Side-chain replacements in a minibinder against a DUF3846 domain-containing protein

The target was the DUF3846 domain-containing protein of Jenstvirus jenst, or possibly one domain of it.

Target sequence: MHKTIRVVVVEHDNLVPYVKIISNDLSKLQAIVGGYIELVRYRGFYLICNEEGKIIGLPYNRPLWNEDEIYEIIAGDFVVSVSDEEGNLRDMTDEEVRSAIELFTWTQGEYGKWIKRLKALGVKVVGE

Starting binder sequence: EEYVVPVRRGGFRYRFRDLDLEVDAFFRDDGLYVNVRLSNGFRYRIRVFDPSELRFRFRIDGVSIFSPFPD

This is the structural model for those sequences.
Amino acid sequence: MHKTIRVVVVEHDNLVPYVKIISNDLSKLQAIVGGYIELVRYRGFYLICNEEGKIIGLPYNRPLWNEDEIYEIIAGDFVVSVSDEEGNLRDMTDEEVRSAIELFTWTQGEYGKWIKRLKALGVKVVGE
Amino acid sequence: EEYVVPVRRGGFRYRFRDLDLEVDAFFRDDGLYVNVRLSNGFRYRIRVFDPSELRFRFRIDGVSIFSPFPD
């Protein structure tokens, strides 16, 4: 079991995710997301987010896609992580970091398109 | 020492020395939900949307679970 892990953090108000070293324990992960954690398996990653993020009104962050359909919208800041074959969270490799940053990076134009989609789905966008 | 707990449909309680573990797993329209609650007050949920990722292992704080894809 690794005491710390290298992960990618996706903040709701930042277009570009960033690398961070965090403690690899349940208590620290809960502190990062601000509540009980939910791990979503997505494209080989574990996305670590707030289980109740929508209920407590955290700002919508990024969509998750199934082909060309949005199947989930993550609320609040979240962490991209990976596991080894035994299920332990581990350091992301440089390639995994690049992939995660590329996956969740927006240009200002892409962010604008996202906001339009949220409004079309009936989601209120605070601050826009 | 590690304890590896199979995820199964429904709620199950497991005991590891001084730590109780409740696992509740079910399917909804959008996929598999696995809720894990520890007697020390910590809990987490794993969600699996993609059928190709239903088989997984996850370990944290000395407790491992695994989701065997149905045989």
């Amino acid at each position: 079991m690794h005491k710390t892990i290298r992960v990618v953090v996706v903040e709701h108000d930042n277009l570009v995710p960033y690398v961070k070293i965090i403690s690899n324990d349940l208590s620290k992960l809960q502190a990062i997301v601000g509540g009980y954690i939910e791990l979503v398996r997505y494209r080989g990653f574990y996305l670590i987010c707030n289980e109740e993020g929508k209920i407590i009104g955290l700002p919508y962050n990024r969509p998750l896609w199934n082909e060309d359909e949005i199947y989930e919208i993550i609320a609040g800041d979240f962490v991209v992580s990976v596991s080894d074959e035994e299920g332990n969270l581990r350091d992301m490799t440089d390639e995994e970091v690049r992939s995660a940053i590329e996956l969740f990076t927006w240009t200002q134009g892409e962010y604008g398109k996202w906001i339009k989609r949220l409004k079309a789905l009936g989601v209120k966008v605070v601050g826009e | 020492e590690e304890y590896v707990v199979p995820v199964r449909r429904g709620g199950f309680r497991y005991r590891f020395r001084d730590l109780d573990l409740e696992v509740d797993a079910f399917f909804r329209d959008d996929g598999l939900y696995v809720n894990v609650r520890l007697s020390n007050g910590f809990r987490y949920r794993i969600r699996v949307f993609d059928p190709s990722e239903l088989r997984f292992r996850f370990r944290i704080d000395g407790v491992s679970i695994f989701s065997p894809f149905p045989d």

All structures and binding effects described here, however plausible, were computed rather than measured.

The first trial, Pro51→Arg/Ser52→Glu, replaced binder loop residues that made no lasting contact with the target. The pair was predicted to be strongly unfavorable for binding, and the starting design remained the parent sequence. The variant could not be placed reliably, for reasons the contacts did not reveal.

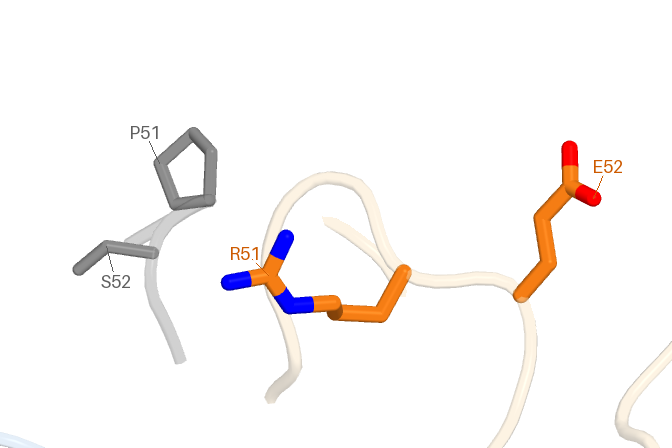
Pro51→Arg/Ser52→Glu overlaid on the parent pose, with old side chains gray, new ones orange, and no target residue (blue in other views) near enough to appear. Only one of the repeated predictions is pictured each time, with dashes for its possible hydrogen bonds; the text goes by what most predictions agree on, which may be fewer bonds.

In Ile46→Val/Glu53→Thr/Arg57→Asn/Asp61→Ala, the original residues touched target Leu39, Arg41, Glu86 and Leu26, respectively, and both acidic residues hydrogen-bonded to target backbone. With these replacements in place, predicted binding fell sharply, and no dependable complex emerged. Shortening so many contacting side chains at once may have loosened the fit.

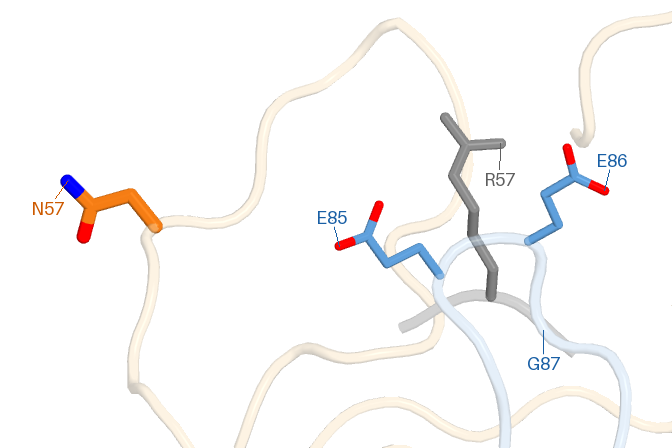
Arg57→Asn overlaid on the parent pose near target Glu85, Glu86 and Gly87.

Tyr44→Phe/Phe49→Met/Glu53→Ser/Arg57→Gln altered the residues lying against target Leu26, Ile37 and Leu39 (Tyr44), Tyr71 (Phe49), Arg41 (Glu53) and Glu86 (Arg57). Relative to the parent sequence, the variant was expected to bind much worse, and its position was uncertain. Neutralizing two charges that faced opposite charges on the target may have contributed.

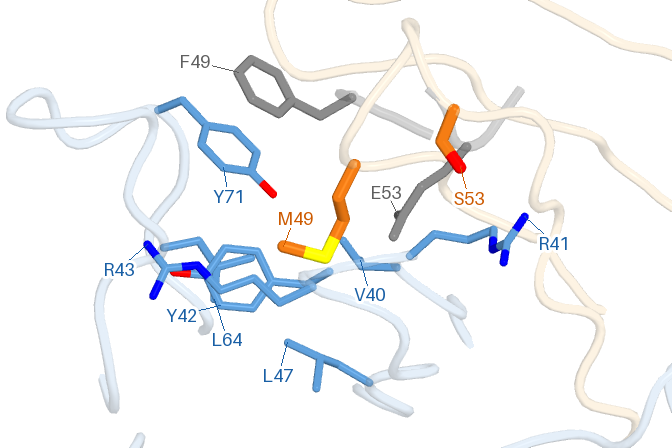
Glu53→Ser and Phe49→Met overlaid on the parent pose near target Val40, Arg41 and Tyr71.

Pro51→Arg/Ile60→Leu combined a non-contacting loop position with a strand residue resting on target Asp25 and Leu26. The combination was computed to be highly unfavorable and gave no credible binding geometry. Leucine generally suits strands less well than isoleucine, but the contacts offered no clear explanation.

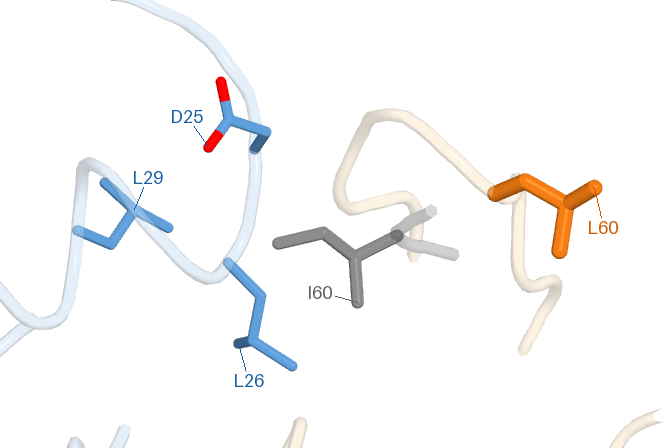
Ile60→Leu overlaid on the parent pose near target Asp25, Leu26 and Leu29.

Next came Tyr44→Phe/Phe56→Ile/Arg59→Met/Asp61→Ser. Besides the hydrophobic contacts of Tyr44, binder Phe56 lay against target Arg41, Arg59 touched Met1 and hydrogen-bonded to Gly87 and Asn88, and Asp61 bonded to the Leu26 backbone. Modelled binding dropped steeply, leaving no well-defined complex. The loss of polar side-chain interactions was a possible cause, though no replacement could be singled out.

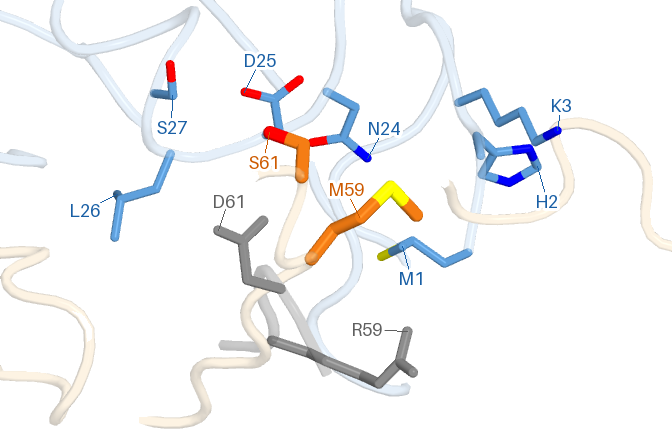
Arg59→Met and Asp61→Ser overlaid on the parent pose near target Met1, Asp25 and Leu26.

Phe42→Asp/Pro68→Ile replaced a ring covering target Leu26, Ser27 and Gln30, together with a proline that had no steady partner. The variant was predicted to bind about as well as the parent sequence, which was retained. Asp42 kept only the contact with target Leu26, and Ile68 gained none, suggesting that the ring's wider coverage added little.

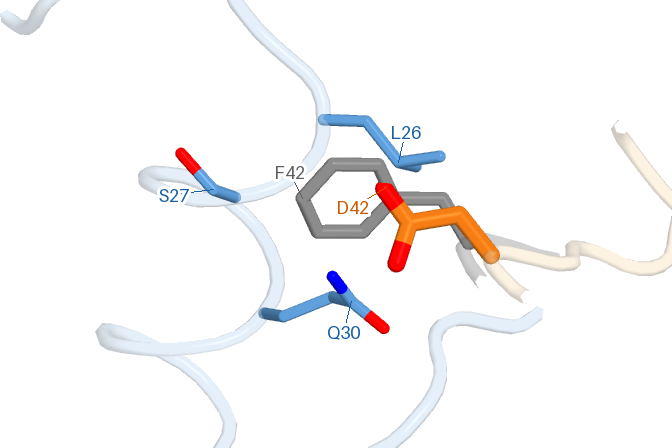
Phe42→Asp beside target Leu26, Ser27 and Gln30.

Pro51→Arg/Arg55→Thr changed two loop residues, neither in steady contact with the target. The pair was predicted to favor binding and was carried into a new parent sequence. Neither new side chain engaged the target, so any benefit was presumably indirect, perhaps through loop conformation. Because Arg51 had also appeared in two poorly rated variants, its effect seemed to depend on the accompanying replacements.

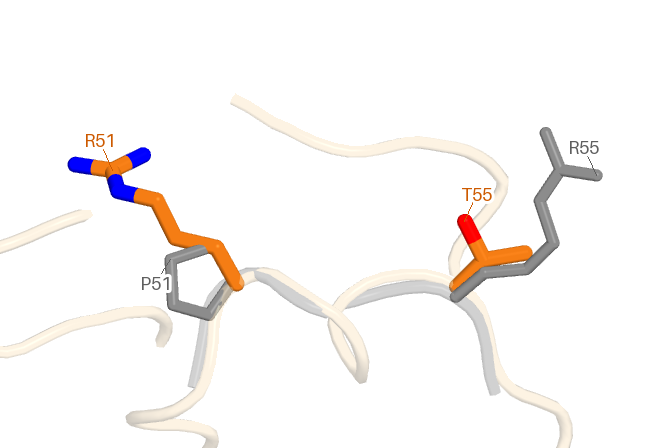
Arg55→Thr and Pro51→Arg, with no target residue close enough to be shown.

In Phe12→Asp/Phe42→Asp/Ile60→Leu/Asp61→Ala, Phe12 had no regular partner, while the other three residues all touched target Leu26, Asp61 also bonding to its backbone. With this set in place, predicted binding rose, and the variant became the parent sequence. Asp12 made no contact, Asp42 rested on target Leu26, Leu60 grazed Leu26, Leu29 and Ile37, and Ala61 only brushed Leu26. Elsewhere, binder Glu53 gained a hydrogen bond to the backbone of target Arg43, and the Thr55 backbone gained one to Arg41. A slight resettling of the binder may have traded contacts near Leu26 for these bonds.

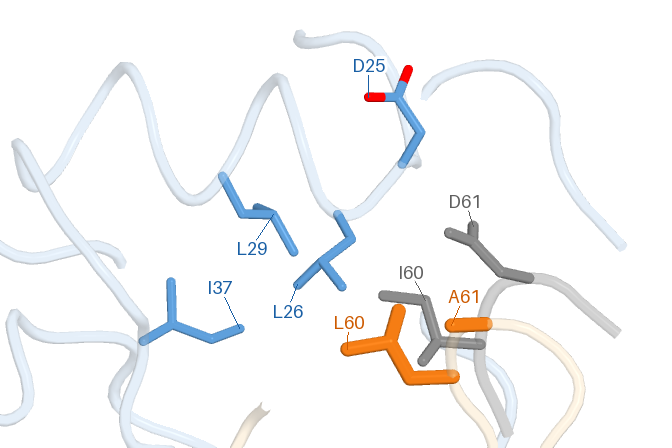
Ile60→Leu and Asp61→Ala beside target Asp25, Leu26, Leu29 and Ile37.

The following trial was Glu53→Pro/Phe58→Gln/Phe66→Arg. Binder Glu53 formed a salt bridge with target Arg41 and hydrogen bonds to the Arg43 and Gly44 backbone, Phe58 sat against Leu39, Tyr46 and Leu89, and Phe66 had no stable contact. Compared with the parent sequence, predicted binding was far weaker, with no reliable placement. A polar glutamine would plausibly suit the hydrophobic patch beneath Phe58 poorly.

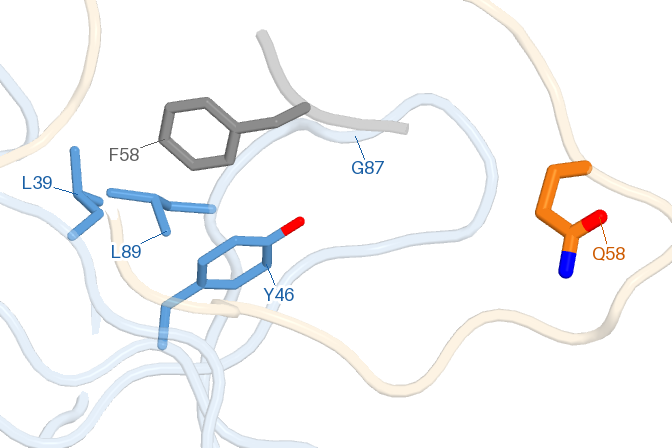
Phe58→Gln overlaid on the parent pose near target Leu39, Tyr46 and Leu89.

Ile46→Phe/Glu53→Ile/Leu60→Lys involved the same glutamate and two residues in light contact with the target, Ile46 with Leu39 and Arg41, and Leu60 with Leu26, Leu29 and Ile37. The set was predicted to be very unfavorable, and no convincing complex formed. Lysine may have brought an uncompensated charge to a nonpolar surface, while phenylalanine may have crowded its site.

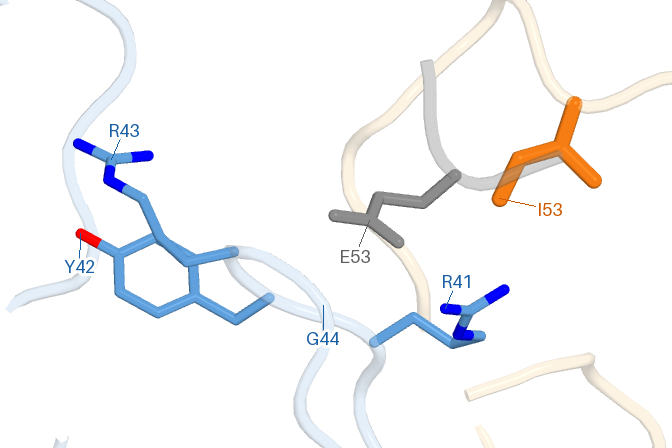
Glu53→Ile overlaid on the parent pose near target Arg41, Tyr42, Arg43 and Gly44.

In Asp42→Asn/Arg45→Tyr/Phe49→Trp, Asp42 touched target Leu26 and Phe49 covered Val40, Tyr71 and Glu72, while Arg45 paired its backbone with Ile37 and Leu39 and its charge with Glu38. With these changes, computed binding fell markedly and the binding mode became unclear. Tyrosine could preserve strand pairing but not the salt bridge, which may account for part of the decline.

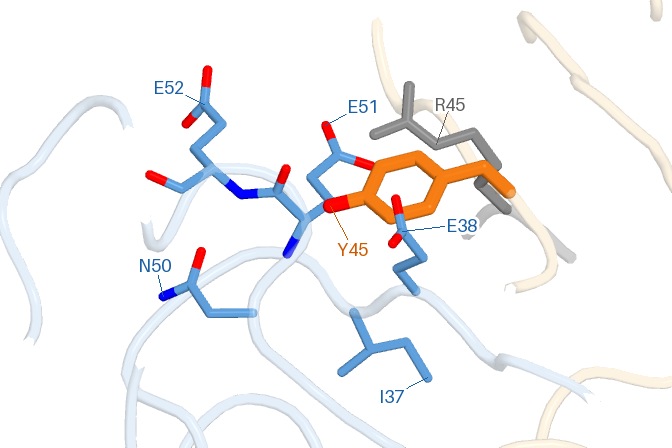
Arg45→Tyr overlaid on the parent pose near target Ile37, Glu38 and Glu51.

Phe49→Pro/Ser52→Glu/Glu53→Pro replaced the ring over target Val40, Tyr71 and Glu72, a serine without a partner, and the glutamate paired with target Arg41. This variant was predicted to bind better than the parent sequence and succeeded it. Pro49 nestled against target Val40, Arg41 and Tyr71. Pro53 made no steady contact, but Glu52 now touched target Arg41 and Tyr42 and hydrogen-bonded to the Arg43 backbone. Binder Arg47 reached target Val40 and Arg51 reached Asn66, while Val48, Thr55 and Phe56 drew back from Arg41. The glutamate's role had apparently moved one position along a loop that the prolines may have stiffened. Earlier variants lacking Glu53 had no such substitute.

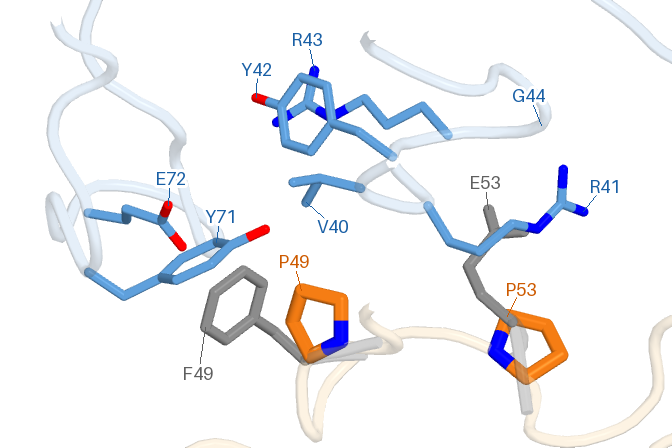
Phe49→Pro and Glu53→Pro near target Val40, Arg41, Arg43 and Tyr71.

In Ile46→Trp/Pro49→Trp/Arg59→Asn, Ile46 skimmed target Leu39 and Tyr46, Pro49 held the contacts just described, and Arg59 touched Asn88 and paired its backbone with Gly87. The combination was predicted to be strongly unfavorable, although a complex was still modelled. Trp46 pressed on target Leu39 and Tyr46, Trp49 covered Val40, Tyr71 and Glu72, and Asn59 added hydrogen bonds to Glu86 and Asn88. However, binder Glu52 lost its hold on target Tyr42 and Arg43. The bulky rings may have displaced the loop at a cost that the new contacts did not repay.

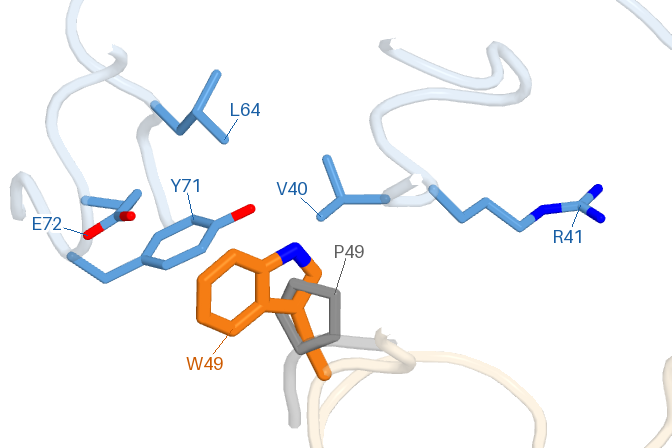
Pro49→Trp beside target Val40, Arg41, Tyr71 and Glu72.

Pro49→Leu/Arg57→Tyr changed that proline again, along with the arginine lying against target Glu86 and Gly87. With both in place, predicted binding declined steeply, and no trustworthy arrangement was found. Either added backbone flexibility or the loss of a positive charge beside target Glu86 could have been responsible.

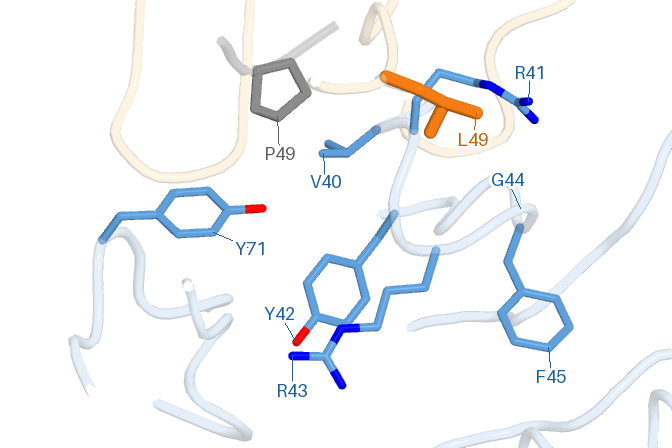
Pro49→Leu overlaid on the parent pose near target Val40, Arg41 and Tyr71.

In Arg43→Phe/Val48→Asp/Pro49→Trp/Glu52→Trp, binder Arg43 lay on target Tyr36 and formed a salt bridge with Glu51, while the other three all touched target Arg41, Val48 only lightly. Relative to the parent sequence, the variant was expected to bind far worse, and its position was unresolved. Removing both a salt bridge and the loop's glutamate probably weakened separate parts of the interface.

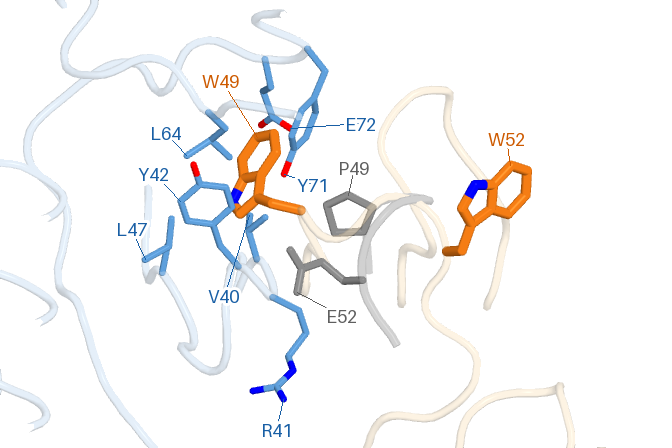
Glu52→Trp and Pro49→Trp overlaid on the parent pose near target Arg41, Tyr42 and Tyr71.

Ile46→Thr/Pro49→Phe/Phe58→Tyr restored the original residue at position 49, over target Val40, Arg41 and Tyr71, and altered two residues facing target Leu39 and Tyr46. It was computed to be highly unfavorable and yielded no dependable complex. The two added hydroxyls may have suited that hydrophobic patch poorly, or Phe49 may no longer have fitted the remodelled loop.

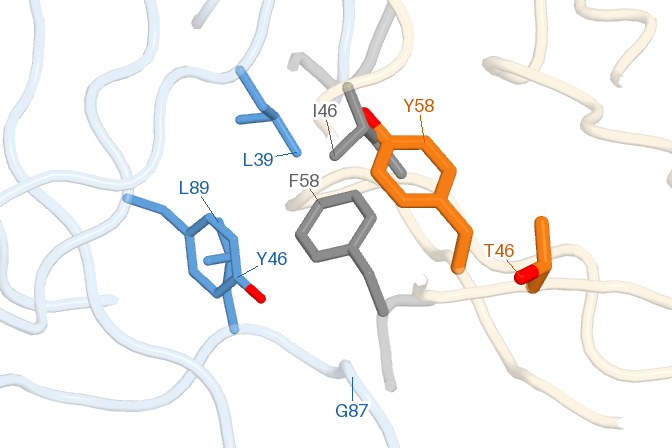
Phe58→Tyr and Ile46→Thr near target Leu39, Tyr46 and Leu89.

The best design therefore came from the twelfth trial and carried Phe12→Asp/Phe42→Asp/Phe49→Pro/Pro51→Arg/Ser52→Glu/Glu53→Pro/Arg55→Thr/Ile60→Leu/Asp61→Ala. It was predicted to bind far better than the starting design, through a confidently modelled interface.

Final binder sequence: EEYVVPVRRGGDRYRFRDLDLEVDAFFRDDGLYVNVRLSNGDRYRIRVPDREPLTFRFRLAGVSIFSPFPD

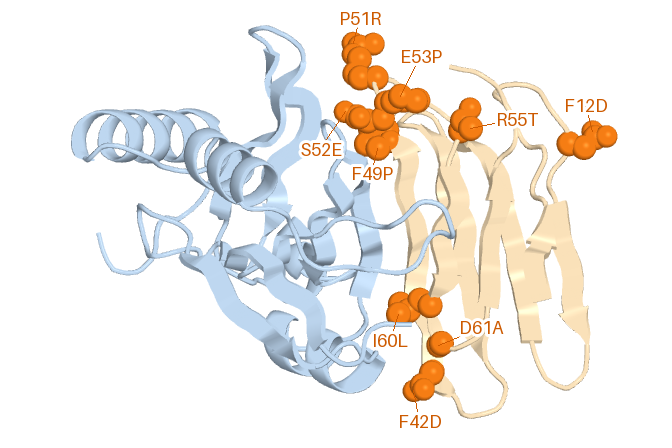
The final complex, with the target pale blue, the binder pale orange and side chains differing from the start shown as orange spheres.

Overall, the predictions favored a binder strand that paired with target Ile37, Leu39 and Arg41 and presented arginines to the acidic residues alongside: binder Arg43 to target Glu51, Arg45 to Glu38, and Arg47 to Glu38 and Glu72. In the neighboring strand, Arg57 lay against target Glu86 and Arg59 paired with the Gly87 backbone. Binder Tyr44 and Phe58 supplied aromatic cover for the hydrophobic surface around target Leu39, whereas position 42 needed no ring. Near target Val40 to Arg43, the preferred arrangement was a compact Pro49 followed by a loop bearing Glu52 and Pro53.

The predictions disfavored variants with tryptophan at binder position 49, bulky rings at 46, polar groups at 58, lysine at 60, fewer interface arginines, or no glutamate at either 52 or 53. Since every trial combined replacements, these preferences remained inferences about individual positions.